# Shaping a minibinder against a bacterial NucS domain protein

The target is a bacterial endonuclease NucS domain-containing protein: MSEIKLFEVGTVVKERTSSTVVLEKQLQTMIEQNMETFFGVRFLKSEYMITSGRMDSIGIDENNSPVIFEYKRSSSENVINQGLFYLDWLLDHKADFKLLVIEKFGMEVANQIDWSVPCVICIANDFTRYDVHAVNQMQRNIKLVKYRK

The starting design is a 94-residue minibinder: NNGTFELDAANKRATVTVEADGEEFTAKLAYAMTDDKVAAALFTVYPTDDPGNPREYLVFLEGLESIEDVGEDLYDNRDEFIDYAREFAEEMLQ

The two are predicted to dock like this:
């Protein structure tokens, strides 16, 4: 549910930001419904709760490797760090992830999970060039996707 | 400016070429629908002669109505996608 469009997107913001707040919720829903089309990722779970937080979206790619999605935050650095934290958690809790895959795609797919190249996809309206540089120096599979209205 | 648009509606894909600062760029598009409208497109943009380091841009599309055939509506509005691709190519040159 989006209470955000109740707040003013239709009355104050007109041209450049009319969908900013509403888009955050719609962004996640639209990505989750079209993950395969956009990224080659099959959807597993929305808002996956763990003891230390909540992963925004998770799925598996064409090689059955885990993919974690993190959407718009006030700081793109926080989004990247959150994604990395959740990725490490998932790698420490492989049985939990395997159960999700079993439920959605069956045991045969779950036995084929490739843990060697998990991916974090961070989606934000902007990333600094320091963010881009930091990701390029990391040894992790991180994708930065800049969205526009 | 010069740009091309080639639609593959069956796979919800399109290919755009544009020129920015004398250099040709290719943008591969994947698009998604919500409630009979094209709601968003993911642009994967790279210099045509150097495809190894693409950048990805997700665009929310307002006002693009699907009246009969989504593919025809996309093609009829191709200038908007060409304009986005050029904007992204120009950003990559910065």
């Amino acid at each position: 549910m989006s209470e955000i469009k109740l707040f003013e997107v239709g009355t104050v913001v007109k041209e450049r930001t009319s969908s900013t707040v509403v888009l955050e919720k719609q962004l996640q829903t639209m990505i989750e419904q079209n993950m395969e089309t956009f990224f080659g990722v099959r959807f597993l779970k929305s808002e996956y709760m763990i003891t230390s937080g909540r992963m925004d979206s998770i799925g598996i790619d064409e090689n059955n490797s885990p993919v974690i999605f993190e959407y718009k935050r006030s700081s793109s650095e926080n989004v990247i760090n959150q994604g990395l934290f959740y990725l490490d958690w998932l790698l420490d809790h492989k049985a939990d992830f395997k159960l999700l895959v079993i439920e959605k795609f069956g045991m045969e797919v779950a036995n084929q999970i490739d843990w060697s190249v998990p991916c974090v996809i961070c989606i934000a309206n902007d990333f600094t060039r320091y963010d881009v540089h930091a990701v390029n120096q990391m040894q992790r599979n991180i994708k930065l996707v800049k969205y526009r209205k | 400016n010069n740009g091309t648009f080639e639609l593959d509606a069956a796979n919800k894909r399109a290919t755009v070429t544009v020129e920015a600062d004398g250099e040709e760029f290719t943008a591969k598009l994947a698009y998604a629908m919500t409630d009979d409208k094209v709601a968003a497109a993911l642009f994967t943009v790279y210099p045509t002669d150097d495809p190894g380091n693409p950048r990805e841009y997700l665009v929310f599309l307002e006002g693009l109505e699907s009246i009969e055939d989504v593919g025809e509506d996309l093609y009829d509005n191709r200038d908007e996608f060409i304009d986005y691709a050029r904007e992204f190519a120009e950003e990559m040159l910065q």

The target site combines a helical patch, including Met30, Thr37 and Phe38, with a strand running from Lys143 to Arg148. The binder's sheet covers the patch, its fifth strand pairs with the target strand, and its helix faces Lys146 and Arg148.

All structures and binding effects here are inferred by computation, not observed.

## Round 1: Thr34Asp and Val38Asp

In the binder's sheet, Thr34 grazes target Met30, while Val38 has no stable partner. The calculation favors the pair, which becomes the current lead. Asp34 packs against Met30 and Asp38 hydrogen-bonds to target Gln26, a plausible gain, although binder Phe60 leaves Met30.

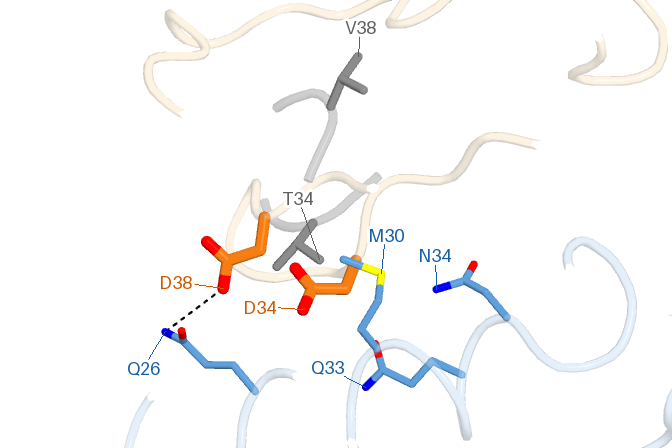
Thr34Asp and Val38Asp near target Gln26 and Met30, with old side chains gray, new ones orange and target residues blue. The close-ups each come from a single predicted structure, whose polar contacts are dashed; the text follows the consensus of the predictions, so the two can differ.

## Round 2: Asp34Thr and Glu56Leu

Asp34 rests on target Met30. Glu56, on the pairing strand, forms a salt bridge with target Lys143 and bonds to Lys146 through the backbone. These replacements are strongly disfavored, and no reliable binding mode emerges. Leucine cannot keep the salt bridge, but the reversal at 34 may also matter.

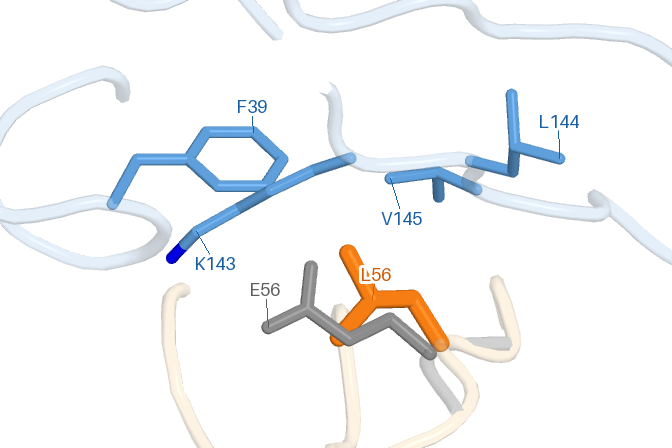
Glu56Leu overlaid on the earlier pose, near target Lys143 and Val145.

## Round 3: Asp35Asn and Glu56Lys

The loop residue Asp35 brushes target Gln33, and Glu56 pairs with target Lys143. The calculation strongly disfavors this variant and cannot place it with confidence. Lys56 would face another lysine, so repulsion is a likely contributor.

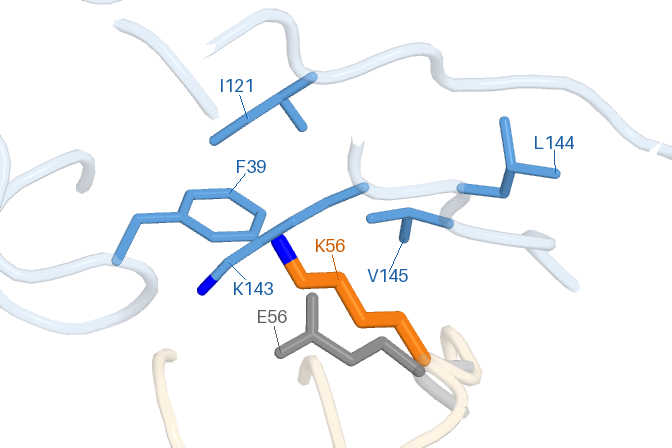
Glu56Lys overlaid on the earlier pose, near target Lys143 and Val145.

## Round 4: Met33Lys and Tyr57His

On the third strand, Met33 lightly touches target Asn34; on the fifth, Tyr57 lies against target Lys146. Strongly favored, this pair becomes the current lead. Lys33 makes a backbone hydrogen bond with Asn34, and binder Phe60 regains Met30. Yet His57 only skims Lys146 and binder Arg13 releases target Thr37, so the contacts hardly explain so large a gain.

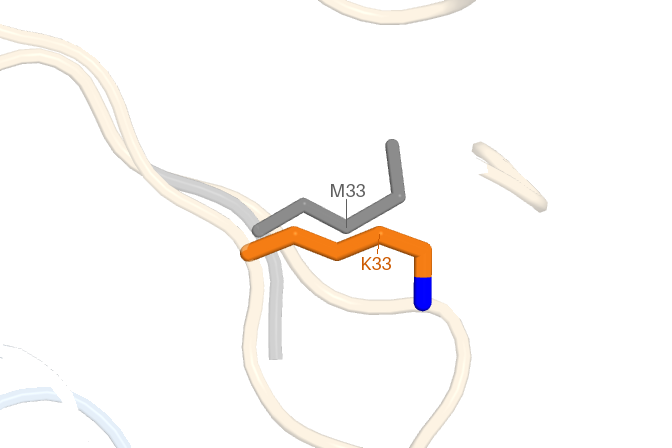
Met33Lys, with no target residue close enough to draw.

## Round 5: Ala39Phe and Phe88Tyr

Ala39, on the fourth strand, grazes target Met30, while the helix's Phe88 packs against target Arg148. The result is strongly disfavored, with no dependable pose. Either the bulk at 39 or the added hydroxyl at 88 could disturb the fit.

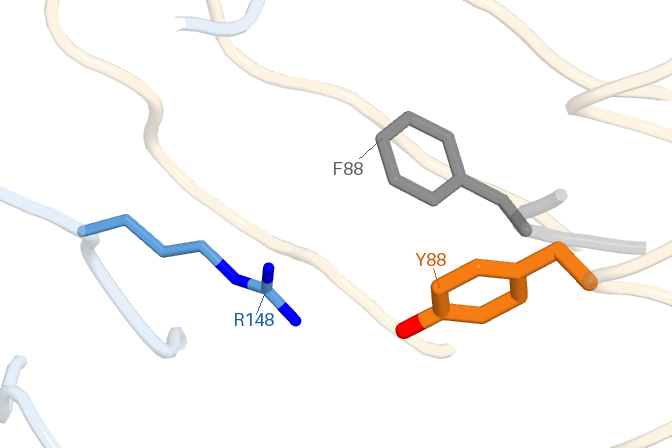
Phe88Tyr beside target Arg148.

## Round 6: Glu62Pro and Glu91Lys

Both glutamates form salt bridges, Glu62 from a loop to target Lys149 and Glu91 from the helix to target Lys146. The calculation strongly disfavors replacing them. The binder shifts toward target Thr37, Pro62 finds no steady partner, and Lys91 sits near positive Arg148. Trading attraction for repulsion probably hurts.

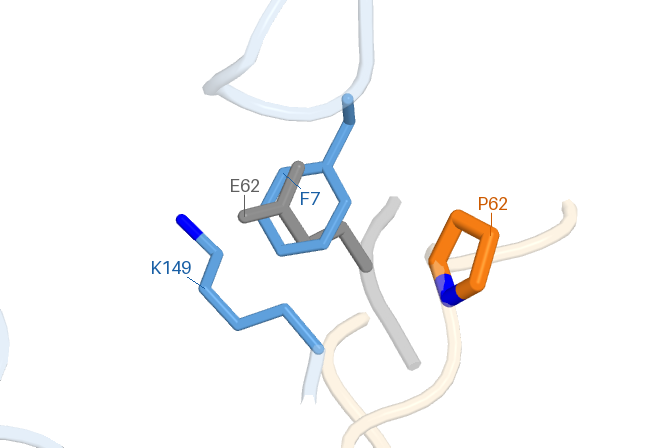
Glu62Pro near target Phe7 and Lys149.

## Round 7: Asp35Asn and Tyr84Trp

Asp35 now hydrogen-bonds to target Gln33 through both backbone and side chain, and the helix's Tyr84 leans on target Arg148. The calculation is indifferent, so the current lead stays. Asn35 keeps the backbone bond, while Trp84 scarcely reaches Arg148. This tolerance of Asn35 points to Lys56 as the trouble in round 3.

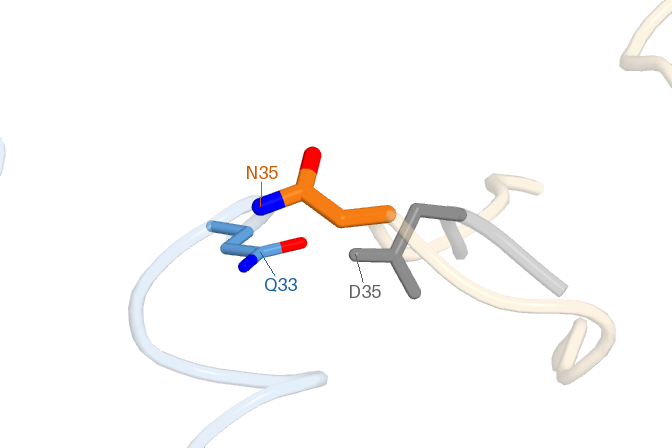
Asp35Asn beside target Gln33.

## Round 8: Asp38Gly and Glu91Met

Asp38 hydrogen-bonds to target Gln26, and Glu91 pairs with target Lys146. This combination is strongly disfavored. Gly38 merely brushes target Met30, Met91 touches Lys146 without a complementary charge, and binder residues 33 and 35 lose their hydrogen bonds. New packing elsewhere apparently cannot compensate.

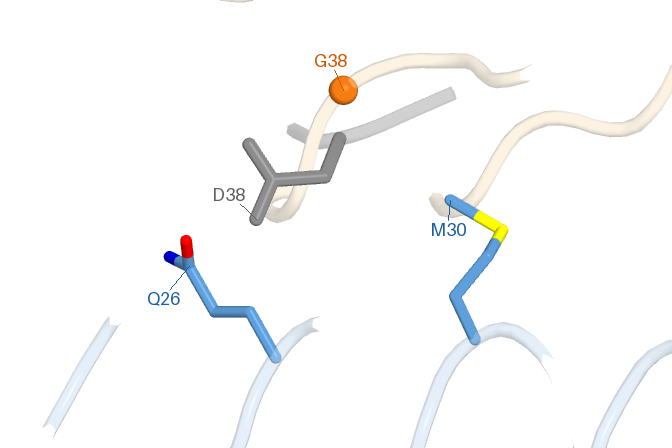
Asp38Gly near target Gln26 and Met30.

## Round 9: Leu58Glu and Glu87Gly

Leu58, on the pairing strand, nestles against target Phe38 and Tyr147. The helix's Glu87 forms a salt bridge with target Arg148. The calculation strongly disfavors the variant and finds no convincing pose. Burying a charge is probably costly, and glycine both removes the bridge and tends to destabilize helices.

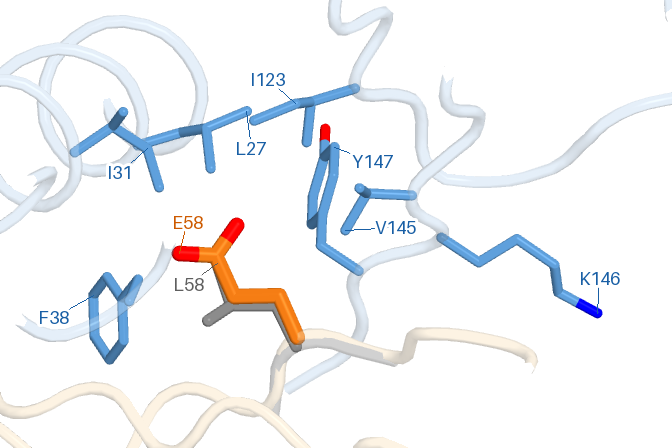
Leu58Glu overlaid on the earlier pose, near target Ile31, Phe38 and Tyr147.

## Round 10: Glu56Tyr and Tyr84Asp

Glu56 pairs with target Lys143, while Tyr84 rests on target Arg148. The replacements are favored and carried forward as the current lead. Tyr56 gives up the salt bridge but spreads over target Lys143, Leu144 and Val145. Asp84 forms a bridge with Arg148, and binder Arg13 regains target Thr37. Broader packing, better charge matching or both could explain the gain.

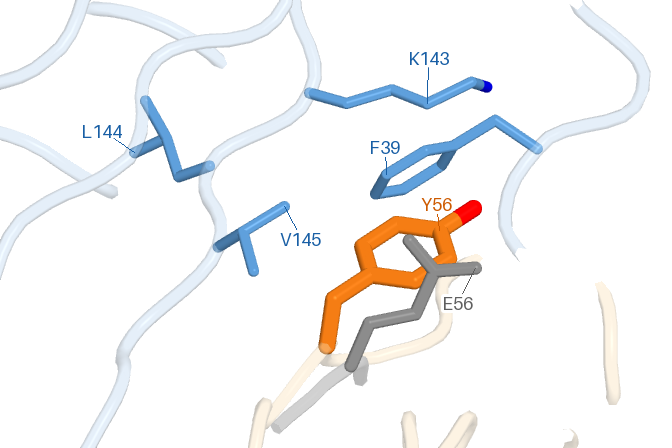
Glu56Tyr along target Lys143, Leu144 and Val145.

## Round 11: Ala30His and Leu58Tyr

Ala30, on the third strand, touches target Thr37, and Leu58 meets target Phe38 and Tyr147. The calculation disfavors this pair. His30 keeps Thr37 and Tyr58 additionally reaches target Leu27 and Ile31, but binder Arg13 and Asp35 lose their hydrogen bonds. The extra bulk may nudge the sheet away.

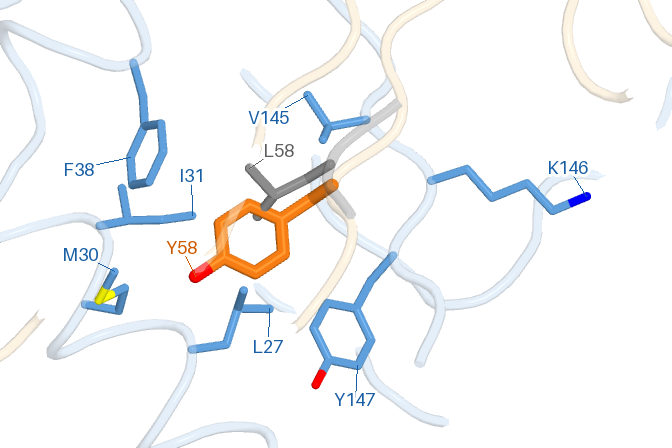
Leu58Tyr among target Leu27, Ile31, Phe38 and Tyr147.

## Round 12: Tyr56Trp and Glu91Gly

Tyr56 covers target Lys143 through Val145, and Glu91 pairs with target Lys146. This variant is disfavored. Trp56 misses Leu144, and Gly91 makes no lasting contact. The missing salt bridge is a plausible cause, though the ring swap may contribute.

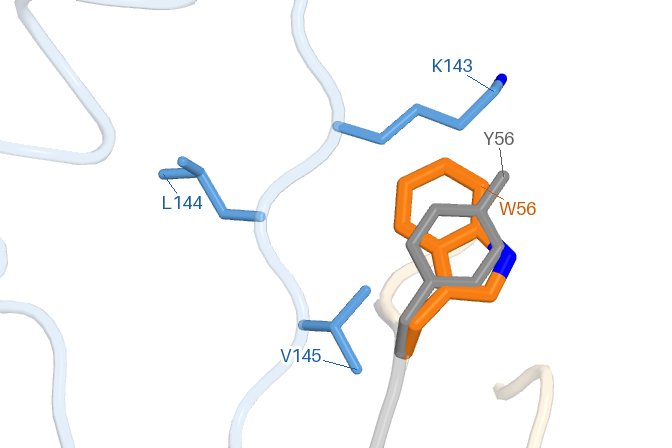
Tyr56Trp along target Lys143, Leu144 and Val145.

## Round 13: Ala32His and Asp34Val

On the third strand, Ala32 fits against target Asn34 and Phe38, and Asp34 against target Thr29 and Met30. The calculation strongly disfavors the changes. His32 trades Asn34 for Thr37, Val34 keeps only Met30, and the hydrogen bonds from binder Arg13 and Asp35 vanish. Histidine may be too large here.

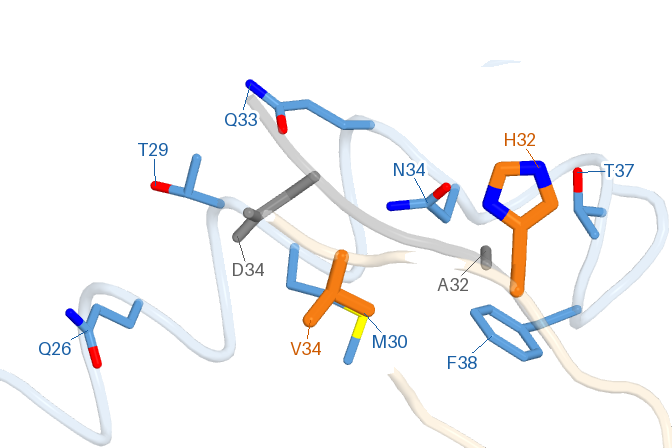
Ala32His and Asp34Val near target Met30, Asn34, Thr37 and Phe38.

## Round 14: Leu58Ala and Glu91Asp

Leu58 packs against target Phe38 and Tyr147, while Glu91 reaches target Lys146. Shortening both is strongly disfavored. Ala58 preserves strand pairing but loses Phe38, Asp91 barely reaches Lys146, and binder Asp35 leaves target Gln33. Side-chain length seems to matter at one or both positions.

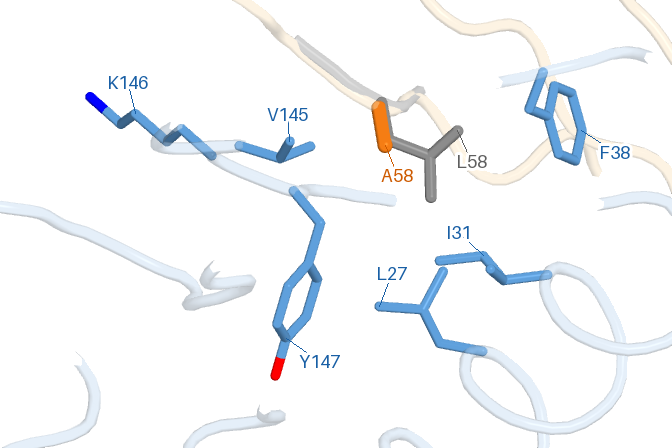
Leu58Ala near target Phe38 and Tyr147.

## Round 15: Asp35Ser and Tyr56Glu

Asp35 hydrogen-bonds to target Gln33, and Tyr56 lies along the target strand. Neither favored nor disfavored, the pair leaves the current lead in place. Ser35 keeps the hydrogen bonds, and Glu56 restores the bridge to target Lys143. This hints that Asp84 mattered in round 10, although Ser35 clouds the comparison.

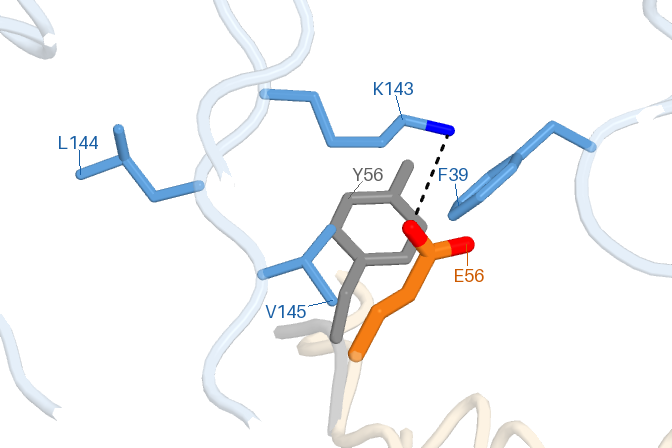
Tyr56Glu near target Lys143 and Val145.

## Round 16: Asp38Asn and Phe88Gln

Asp38 by now only grazes target Gln26 and Met30, while Phe88 packs against target Arg148. The calculation strongly disfavors this variant. Asn38 behaves much like aspartate, but Gln88 loses Arg148, the binder shifts, and its Asp35 leaves target Gln33. Removing the ring is the likelier cause.

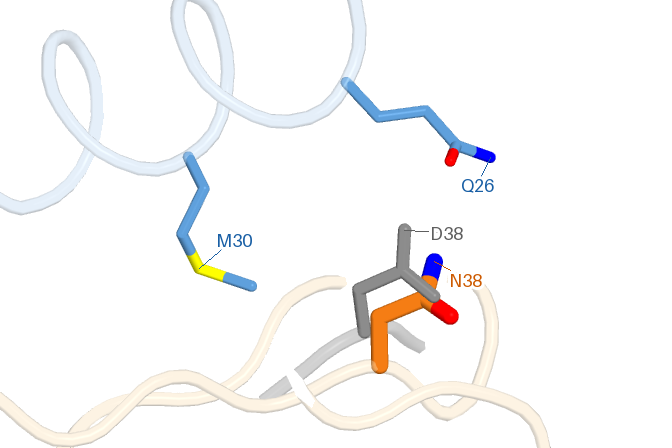
Asp38Asn near target Gln26 and Met30.

## Round 17: Arg55Leu and Leu58Lys

On the pairing strand, Arg55 brushes target Val132, and Leu58 sits against target Phe38 and Tyr147. The pair is strongly disfavored, with no trustworthy pose. As in round 9, a charge in this hydrophobic pocket is the main suspect.

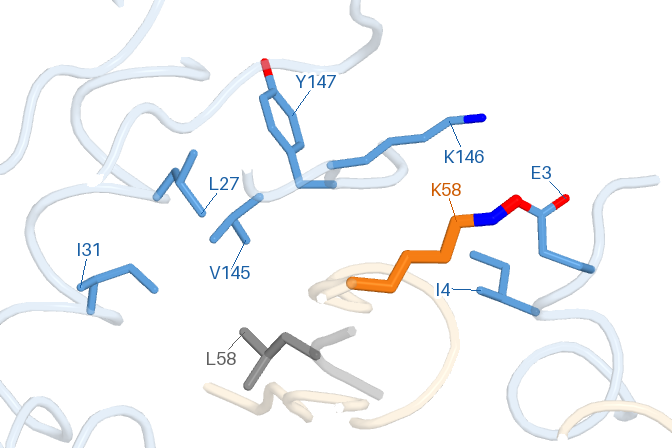
Leu58Lys overlaid on the earlier pose, near target Leu27, Ile31 and Tyr147.

## What this target wants

The best design comes from round 10 and carries Met33Lys, Thr34Asp, Val38Asp, Glu56Tyr, Tyr57His and Tyr84Asp. It is strongly favored over the start, with a confidently predicted interface.

Its sequence is: NNGTFELDAANKRATVTVEADGEEFTAKLAYAKDDDKDAAALFTVYPTDDPGNPRYHLVFLEGLESIEDVGEDLYDNRDEFIDDAREFAEEMLQ

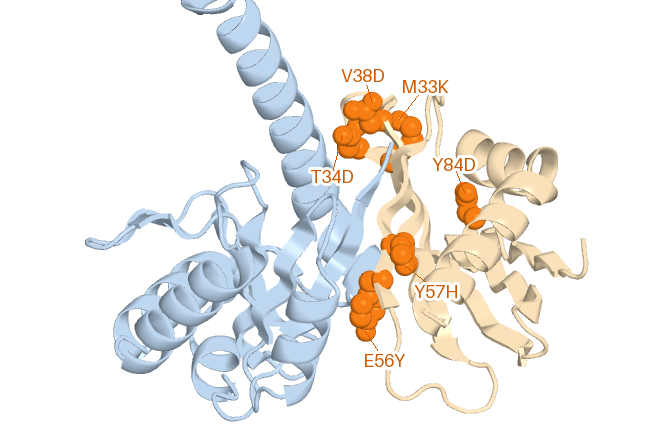
The final complex, with the target pale blue, the binder pale orange and side chains changed from the start as orange spheres.

Because replacements came in pairs, lessons about single positions remain inferences. The predictions favor a binder strand whose residues 56, 58 and 60 pair with the backbone of target Lys146 and Arg148. Position 58 suits a medium hydrophobic side chain such as leucine, with Phe60 and Leu42 covering the neighboring helical patch. Tyrosine or glutamate serves at 56.

On the binder's helix, the predictions favor acids facing the target's positive strand: Asp84 and Glu87 for Arg148, and a full-length Glu91 for Lys146, with Phe88 packed against Arg148. In the sheet, they favor small residues at 30 and 32, the Asp34 and Asp38 pair, and Lys33 together with His57. Loop position 35 accepts several small polar side chains near target Gln33.

The changes to avoid are charge or a different size at 58, lysine at 56 or 91, added bulk against the helical patch, and the loss of Phe88 or Glu91.